# Changing a nanobody's interface with cob(I)alamin adenosyltransferase

The target is cob(I)alamin adenosyltransferase from an unclassified Ruminococcus, possibly a single domain of it. All structures and binding outcomes here are computed, not measured.

Target sequence: MPEKYFIHYYYGNGAGKTSSGFGLLLRASEVMPVCAVQFLKDGTSGEVRALGKLGINVLAVTEGVKFIRSMTDEDRERITARHNEMLKTALSGGYGLIMLDELSDAYANGLADRGLVDKMLACPPCELVITGHRPIEEFVSRADYLTEFVCHEHPYSKGVAARQGIEY

Starting nanobody: QVQLVESGGGLVQAGGSLRLSCAASGSTVSRAINGWYRQAPGKQRELVATILRSGFEIYADSVKGRFTISRDNAKNTVYLQMNSLKPEDTAVYYCRHNEYYGRNLTEYWGQGTQVTVSS

Computed backbone of the complex, before any changes:
Amino acid sequence: MPEKYFIHYYYGNGAGKTSSGFGLLLRASEVMPVCAVQFLKDGTSGEVRALGKLGINVLAVTEGVKFIRSMTDEDRERITARHNEMLKTALSGGYGLIMLDELSDAYANGLADRGLVDKMLACPPCELVITGHRPIEEFVSRADYLTEFVCHEHPYSKGVAARQGIEY
Amino acid sequence: QVQLVESGGGLVQAGGSLRLSCAASGSTVSRAINGWYRQAPGKQRELVATILRSGFEIYADSVKGRFTISRDNAKNTVYLQMNSLKPEDTAVYYCRHNEYYGRNLTEYWGQGTQVTVSS
Repeated sequence: MPEKYFIHYYYGNGAGKTSSGFGLLLRASEVMPVCAVQFLKDGTSGEVRALGKLGINVLAVTEGVKFIRSMTDEDRERITARHNEMLKTALSGGYGLIMLDELSDAYANGLADRGLVDKMLACPPCELVITGHRPIEEFVSRADYLTEFVCHEHPYSKGVAARQGIEY
Repeated sequence: QVQLVESGGGLVQAGGSLRLSCAASGSTVSRAINGWYRQAPGKQRELVATILRSGFEIYADSVKGRFTISRDNAKNTVYLQMNSLKPEDTAVYYCRHNEYYGRNLTEYWGQGTQVTVSS
């Protein structure tokens, strides 16, 4: 067991945050058990299916994922409860590395247990890889690896739609 | 061989208390993630409490403030102190012990102990 666990925080508007987090998770999976939790996502992307074939557990919101601005109060309660259940499950699993995809977005929008997340960040139980869009101070201040993903060019501005295997 | 032996279950009146014990052999509780889970008839097994290697405790919302998980490293035993028991706490309670070596996550479960809370 390592003497100290580190927090990796990948943030920004650039592509590649989730793919990079899963890449690190795959590397780690050769020497330790790993888990991923996807906040605000339904777990149907290609990389989640591929990880499932390797026997790697990926937890996600399985029903009624909505854009945050579209959530009713009932949606927010249900999704928050699911997010907290997934986080507790992952933290209780005994993994050597946990990837927490979009956690900082969920946290900033009140869709995760603030006390639980704050305690996790203060005393990480294992290596943590966290992603999100806007830099959130509670995560920035605790990160040991802090990486910004910056978009300089994207084919969407030229009319190219999302493509299976590339964007999803 | 890791073996987990639960004890301390039984019948208790609502408002009462019980202390469950999970004695481990073949592994060290302080080096593992230890937890209590429960399953009521017709329901899925659910997390009750977990104690992390650091001593950080995680609780299901339904038991927070009433139940306390702890461990005694000298006795290699994990406990669940259950106070202010309600009929809704009636279930079979299982202890779980998780640790890993290399890629291998080792997960062991006890046989379970029945807790019945009468109104």

Numbering runs sequentially along each chain, without an antibody scheme. Every change is in the binder, and each variant is compared with the baseline, the best design so far.

At the start, binder I33 in CDR1 rests on target S92 and G94. In CDR2, T50 hydrogen-bonds to target S92, L52 and R53 meet P125, F56 covers L116 and K119, and I58 and Y59 engage K88. Framework D61 forms a salt bridge with that lysine. In CDR3, R96 and N98 hydrogen-bond to the target backbone at S92 and G93, while Y100, R103 and L105 spread over target residues 30–33 and 94–96.

## I to F at position 33, N to G at 98

Problem: What happens when a CDR1 side chain grows and a CDR3 one disappears?

Solution: Computed binding goes down sharply. F33 lies against target G93 and G94 instead of S92 and G94, and G98 loses the hydrogen bond to target G93. The ring may crowd this surface, or glycine may loosen CDR3.

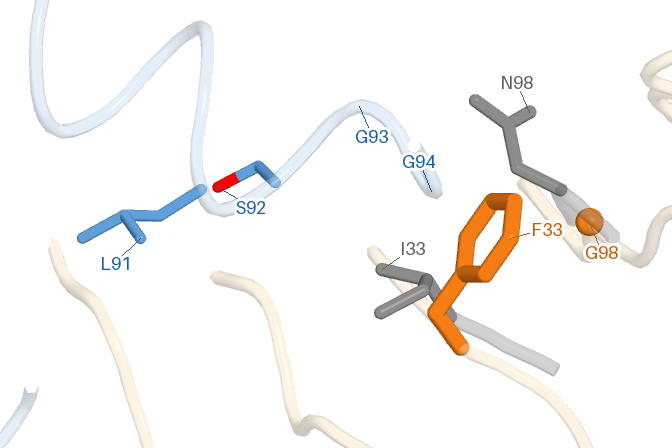
I to F at position 33 and N to G at 98 near target L91–G94, with old side chains gray, new ones orange and target residues blue. Throughout, dashed lines are the polar contacts of just the one model drawn; the text counts only contacts that most of the models share.

## T to Y at position 50, Y to D at 59

Problem: How does CDR2 fare with a relocated tyrosine and an added acid?

Solution: Predicted binding is far weaker, and the binder cannot be placed reliably. T50 had hydrogen-bonded to target S92, where tyrosine may be too large. Y59 bonded to target K88 through its backbone, which aspartate could in principle also do.

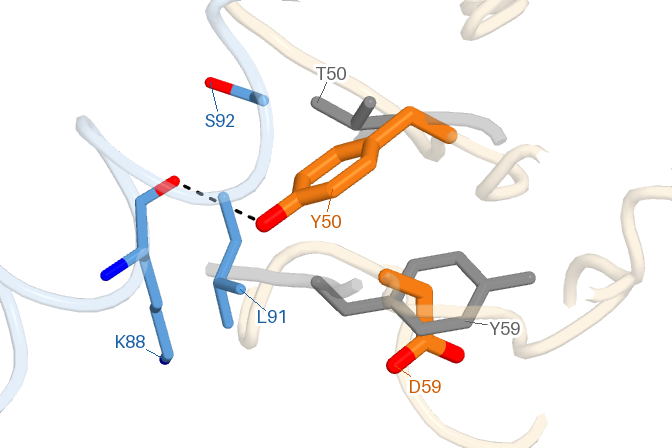
T to Y at position 50 and Y to D at 59, with target K88, L91 and S92.

## L to Y at position 52, R to V at 103

Problem: What follows from an aromatic in CDR2 and one less charge in CDR3?

Solution: Computed binding drops steeply, leaving the pose uncertain. L52 had rested on target P125, and R103 paired with target E30. Valine offers neither arginine's reach nor its charge, though either change could be responsible.

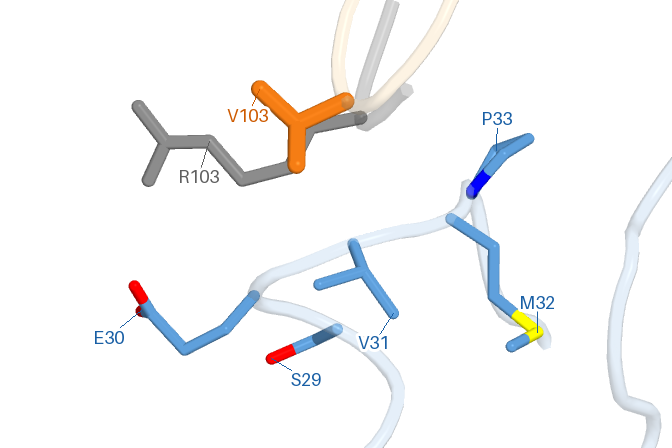
R to V at position 103, overlaid on the baseline pose beside target S29–P33.

## F to L at position 56, Y to K at 100

Problem: What does replacing rings in CDR2 and CDR3 do?

Solution: Predicted binding is much weaker. L56 keeps target K119 but loses L116, while K100 keeps target P33 but loses M32 and G96. The particular replacements may suit these largely nonpolar patches poorly, which need not mean rings are required.

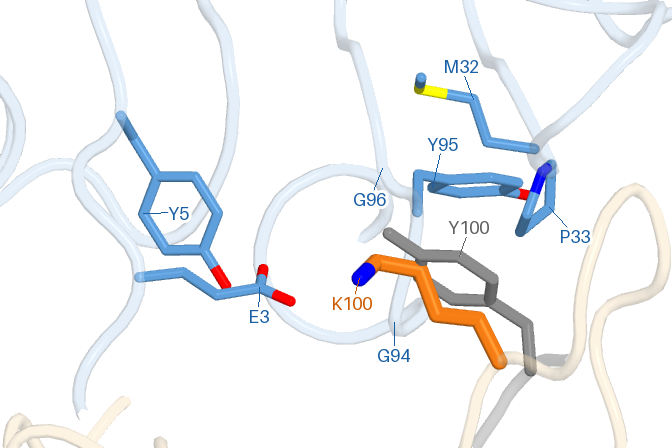
Y to K at position 100, near target M32, P33 and G94–G96.

## S to N at position 54, F to M at 56

Problem: How do an amide and a flexible side chain affect CDR2?

Solution: Computed binding goes up, and this variant becomes the baseline. S54 only grazed target C123, whereas N54 hydrogen-bonds to its backbone and sits against both C123 and P125. M56 trades target L116 for M120 while keeping K119. The amide's reach and methionine's pliability could both contribute.

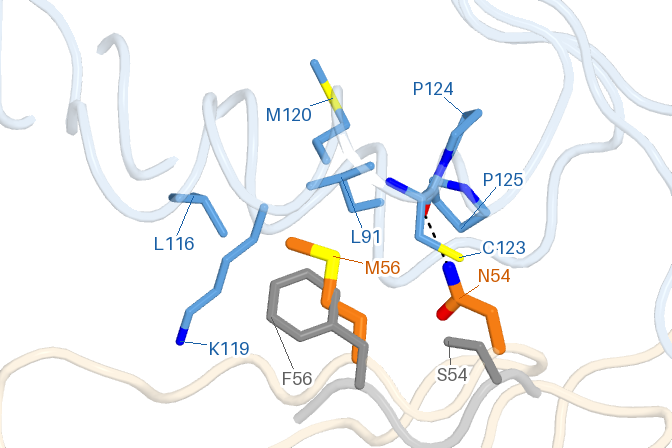
S to N at position 54 and F to M at 56, with target L116, K119, M120 and C123–P125.

## I to E at position 58, R to I at 103

Problem: What if CDR2 gains a charge while CDR3 loses one?

Solution: Predicted binding is far weaker, with no dependable pose. I58 had lain against target K88 and L91, and R103 along target E30–M32. Despite the nearby lysine, glutamate may be a poor neighbor for L91, and isoleucine cannot complement E30.

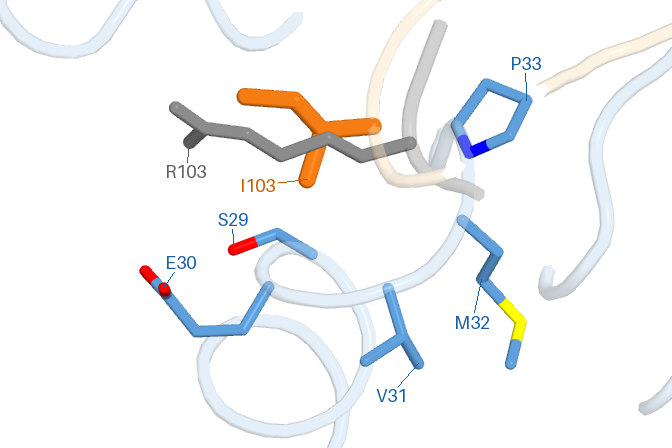
R to I at position 103, beside target S29–P33.

## T to Q at position 50, R to M at 53, M to I at 56, R to I at 103

Problem: How does a reworked CDR2 combine with isoleucine in CDR3?

Solution: Computed binding goes down heavily, and the placement is unreliable. R53 had only light contact, but T50 bonded to target S92, M56 covered K119 and M120, and R103 reached E30. No single cause can be separated.

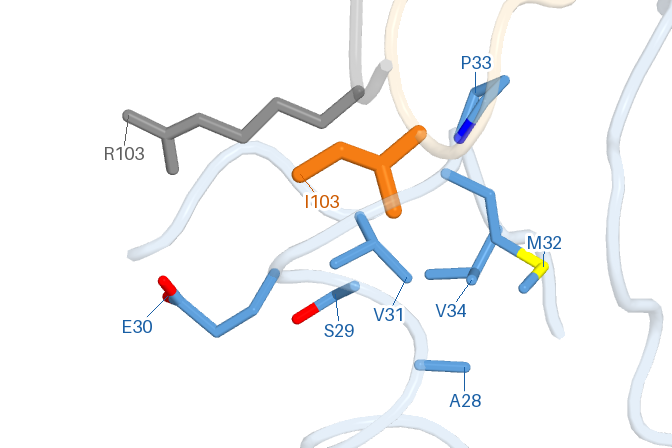
R to I at position 103, overlaid on the baseline pose near target A28–V34.

## R to K at position 103, L to I at 105

Problem: What do like-for-like changes in CDR3 bring?

Solution: Predicted binding is about the same, so the baseline stays. K103 retains target E30 and V31 but not M32, and I105 covers target P33, G94 and Y95 as leucine did. Similar chemistry appears to do a similar job.

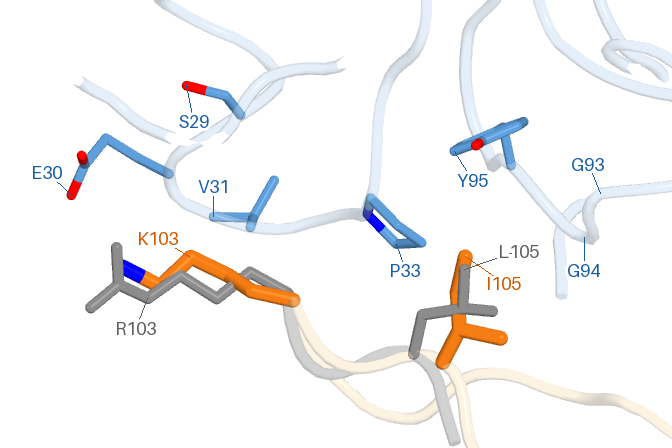
R to K at position 103 and L to I at 105, with target S29–V31, P33 and G93–Y95.

## I to F at position 58, L to G at 105

Problem: What comes of adding bulk in CDR2 and removing it in CDR3?

Solution: Computed binding falls a long way, and no trustworthy pose emerges. Phenylalanine may overfill the space I58 occupied beside target K88 and L91. Glycine has nothing to replace leucine's cover of target P33, G94 and Y95.

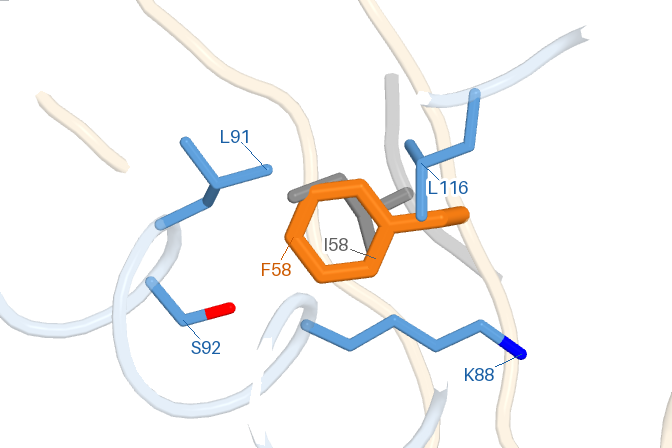
I to F at position 58, with target K88, L91, S92 and L116.

## N to V at position 98, R to K at 103

Problem: How does CDR3 respond to valine and lysine together?

Solution: Computed binding holds roughly level, and the baseline is kept. V98 gives up the hydrogen bond to target G93, while K103 forms a salt bridge with target E30. The lost bond seems dispensable, although the bridge may compensate.

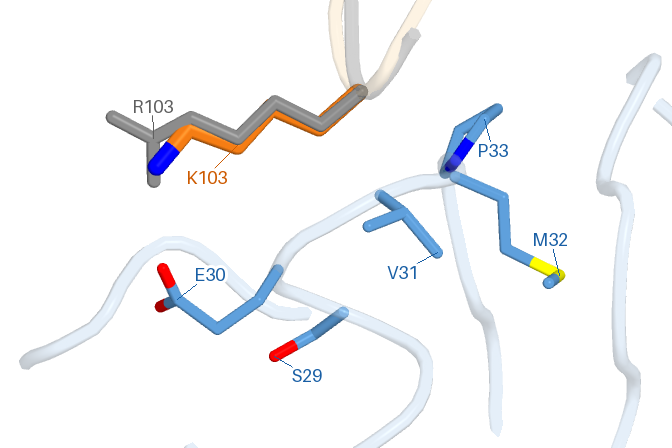
R to K at position 103, beside target S29–P33.

## L to R at position 52, R to A at 53, G to M at 102, R to L at 103

Problem: What happens when arginines are moved or removed in CDR2 and CDR3?

Solution: Predicted binding is much weaker, and the pose is unresolved. R53 and G102 were marginal contacts. More plausibly, arginine suits the nonpolar spot L52 held at target L91 and P125 poorly, or leucine suits target E30 poorly.

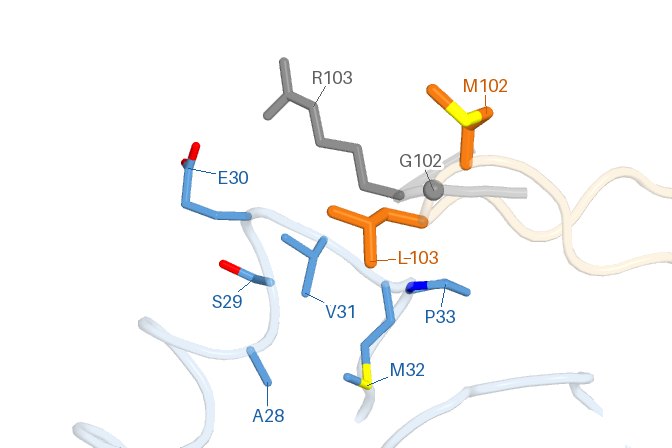
G to M at position 102 and R to L at 103, overlaid on the baseline pose near target A28–P33.

## R to L at position 53, I to V at 58

Problem: What do smaller aliphatic side chains do in CDR2?

Solution: Predicted binding hardly moves, and neither change is kept. R53 only skimmed the target, and L53 makes no lasting contact. V58 still meets target K88 and L91, suggesting that a compact branched side chain suffices.

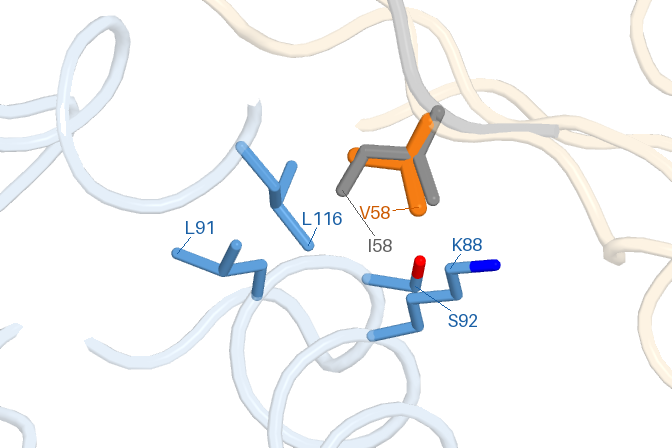
I to V at position 58, with target K88, L91, S92 and L116.

## I to T at position 33, T to Q at 50

Problem: How does the binder fare with new polar residues in CDR1 and CDR2?

Solution: Computed binding goes down. Both still touch target S92, but T33 loses G94 and Q50 lacks threonine's hydrogen bond. Binder R53 meanwhile gains bonds to the target backbone at G94 and Y95, so the contacts give no clear explanation.

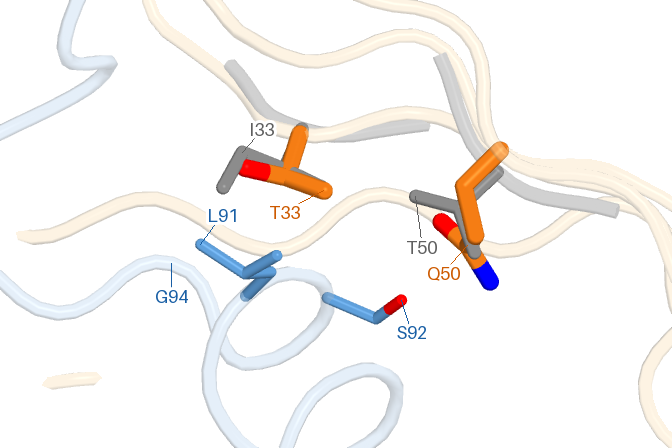
I to T at position 33 and T to Q at 50, with target L91, S92 and G94.

## L to N at position 52, R to Y at 96, G to I at 102, L to W at 105

Problem: What results from a polar CDR2 residue and added bulk in CDR3?

Solution: Predicted binding is far weaker. N52 loses target L91, Y96 loses the hydrogen bond to S92, and I102 merely brushes P33. W105 bonds to the backbone of target G93 but leaves G94 and Y95. The losses may together outweigh that bond.

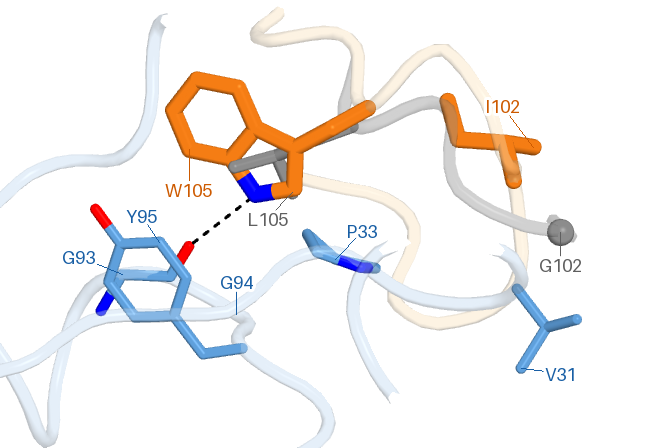
G to I at position 102 and L to W at 105, with target V31, P33 and G93–Y95.

## L to I at position 52, G to Y at 102, R to E at 103, L to Y at 105

Problem: How does a CDR2 isomer swap combine with tyrosines and a reversed charge in CDR3?

Solution: Computed binding plunges, with no credible placement. In the baseline pose, binder E103 would face target E30, inviting repulsion. The tyrosines might also crowd target P33, and position 52 cannot be judged separately.

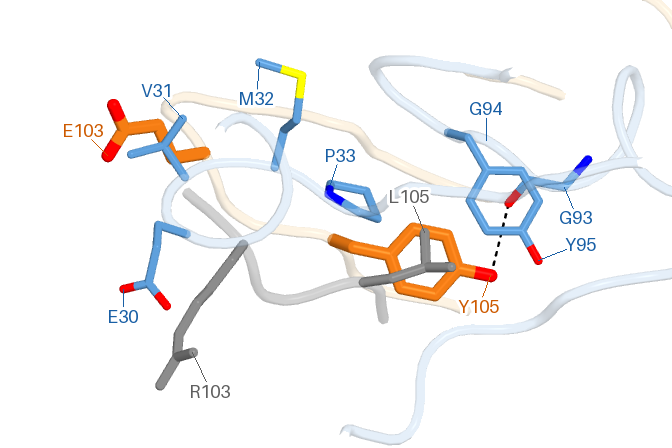
R to E at position 103 and L to Y at 105, with target E30–P33 and G93–Y95.

## L to F at position 52, R to S at 53, Y to T at 59, R to L at 103

Problem: What follows when CDR2 is reshaped and CDR3 receives a leucine?

Solution: Predicted binding is much weaker, and the pose is doubtful. Phenylalanine may not fit where L52 met target L91 and P125. Position 103 also loses its positive charge near target E30, a loss that always accompanies a steep decline here but never occurs alone.

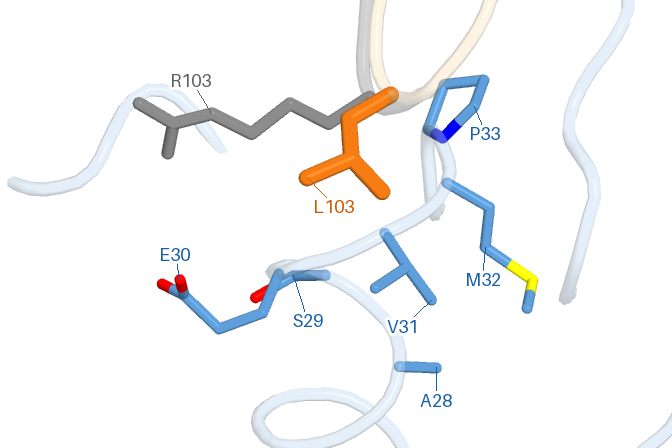
R to L at position 103, overlaid on the baseline pose near target A28–P33.

## N to V at position 98, Y to T at 100, R to K at 103, L to I at 105

Problem: What is the effect of these changes along CDR3?

Solution: Predicted binding is stronger, and all four changes enter the baseline. T100 keeps target P33, gives up M32 and G96, and hydrogen-bonds to the backbone of G94. K103 and I105 preserve their predecessors' contacts, while V98 and the unchanged T50 lose hydrogen bonds. The other changes were neutral in pairs, which points toward threonine's short, polar side chain without isolating it.

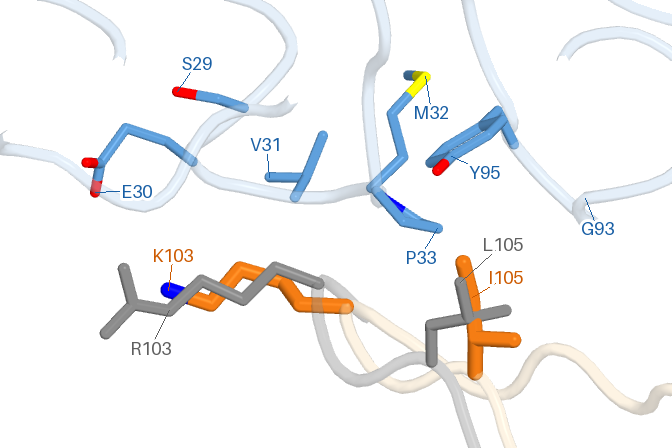
R to K at position 103 and L to I at 105, with target S29–P33, G93 and Y95.

## S to N at position 30, Y to S at 59, R to Y at 96, G to N at 102

Problem: How do changes spread across all three CDRs fare?

Solution: Computed binding goes down, so the baseline stands. N30 loses a faint contact with target M1, S59 keeps the backbone bond to K88, and N102 remains peripheral. Y96 again loses arginine's hydrogen bond to target S92, the likeliest cause, though an unproven one.

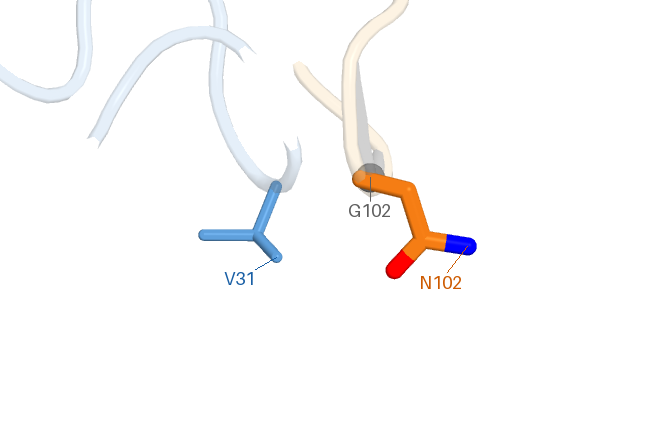
G to N at position 102, near target V31.

## What this target wants from a binder

The best design combines N54 and M56 with V98, T100, K103 and I105. Its predicted binding is far stronger than the start's, and its modelled interface is confident.

Final nanobody: QVQLVESGGGLVQAGGSLRLSCAASGSTVSRAINGWYRQAPGKQRELVATILRNGMEIYADSVKGRFTISRDNAKNTVYLQMNSLKPEDTAVYYCRHVETYGKNITEYWGQGTQVTVSS

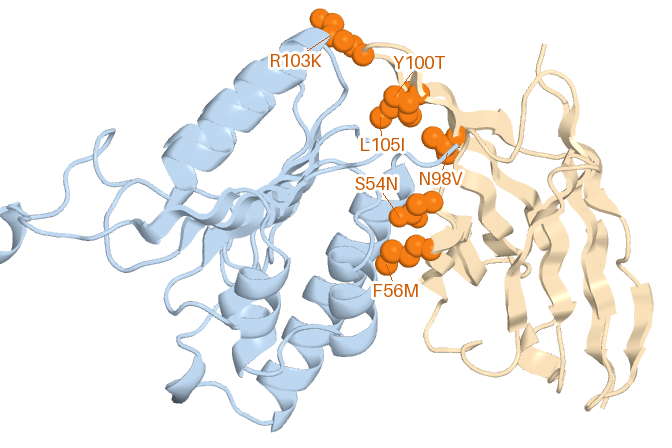
The final complex, with the target pale blue, the binder pale orange and side chains that differ from the start as orange spheres.

The predictions favor moderately sized nonpolar side chains: leucine at binder position 52 against target L91 and P125, methionine at 56 against L116, K119 and M120, isoleucine or valine at 58 against K88 and L91, and leucine or isoleucine at 105 against P33, G94 and Y95.

They also favor polar groups that reach the target's backbone, with binder N54 bonding to C123, R96 to S92 and T100 to G94. Position 103 appears to want lysine or arginine near target E30. Framework D61 and K64 form salt bridges with target K88 and D113, while position 53 looks tolerant.

The predictions discourage new aromatic rings at 33, 50, 52, 58, 96 or 105, charges at 52 or 58, glycine at 98 or 105, and loss of the positive charge at 103. Since every variant combines changes, each of these preferences is an inference.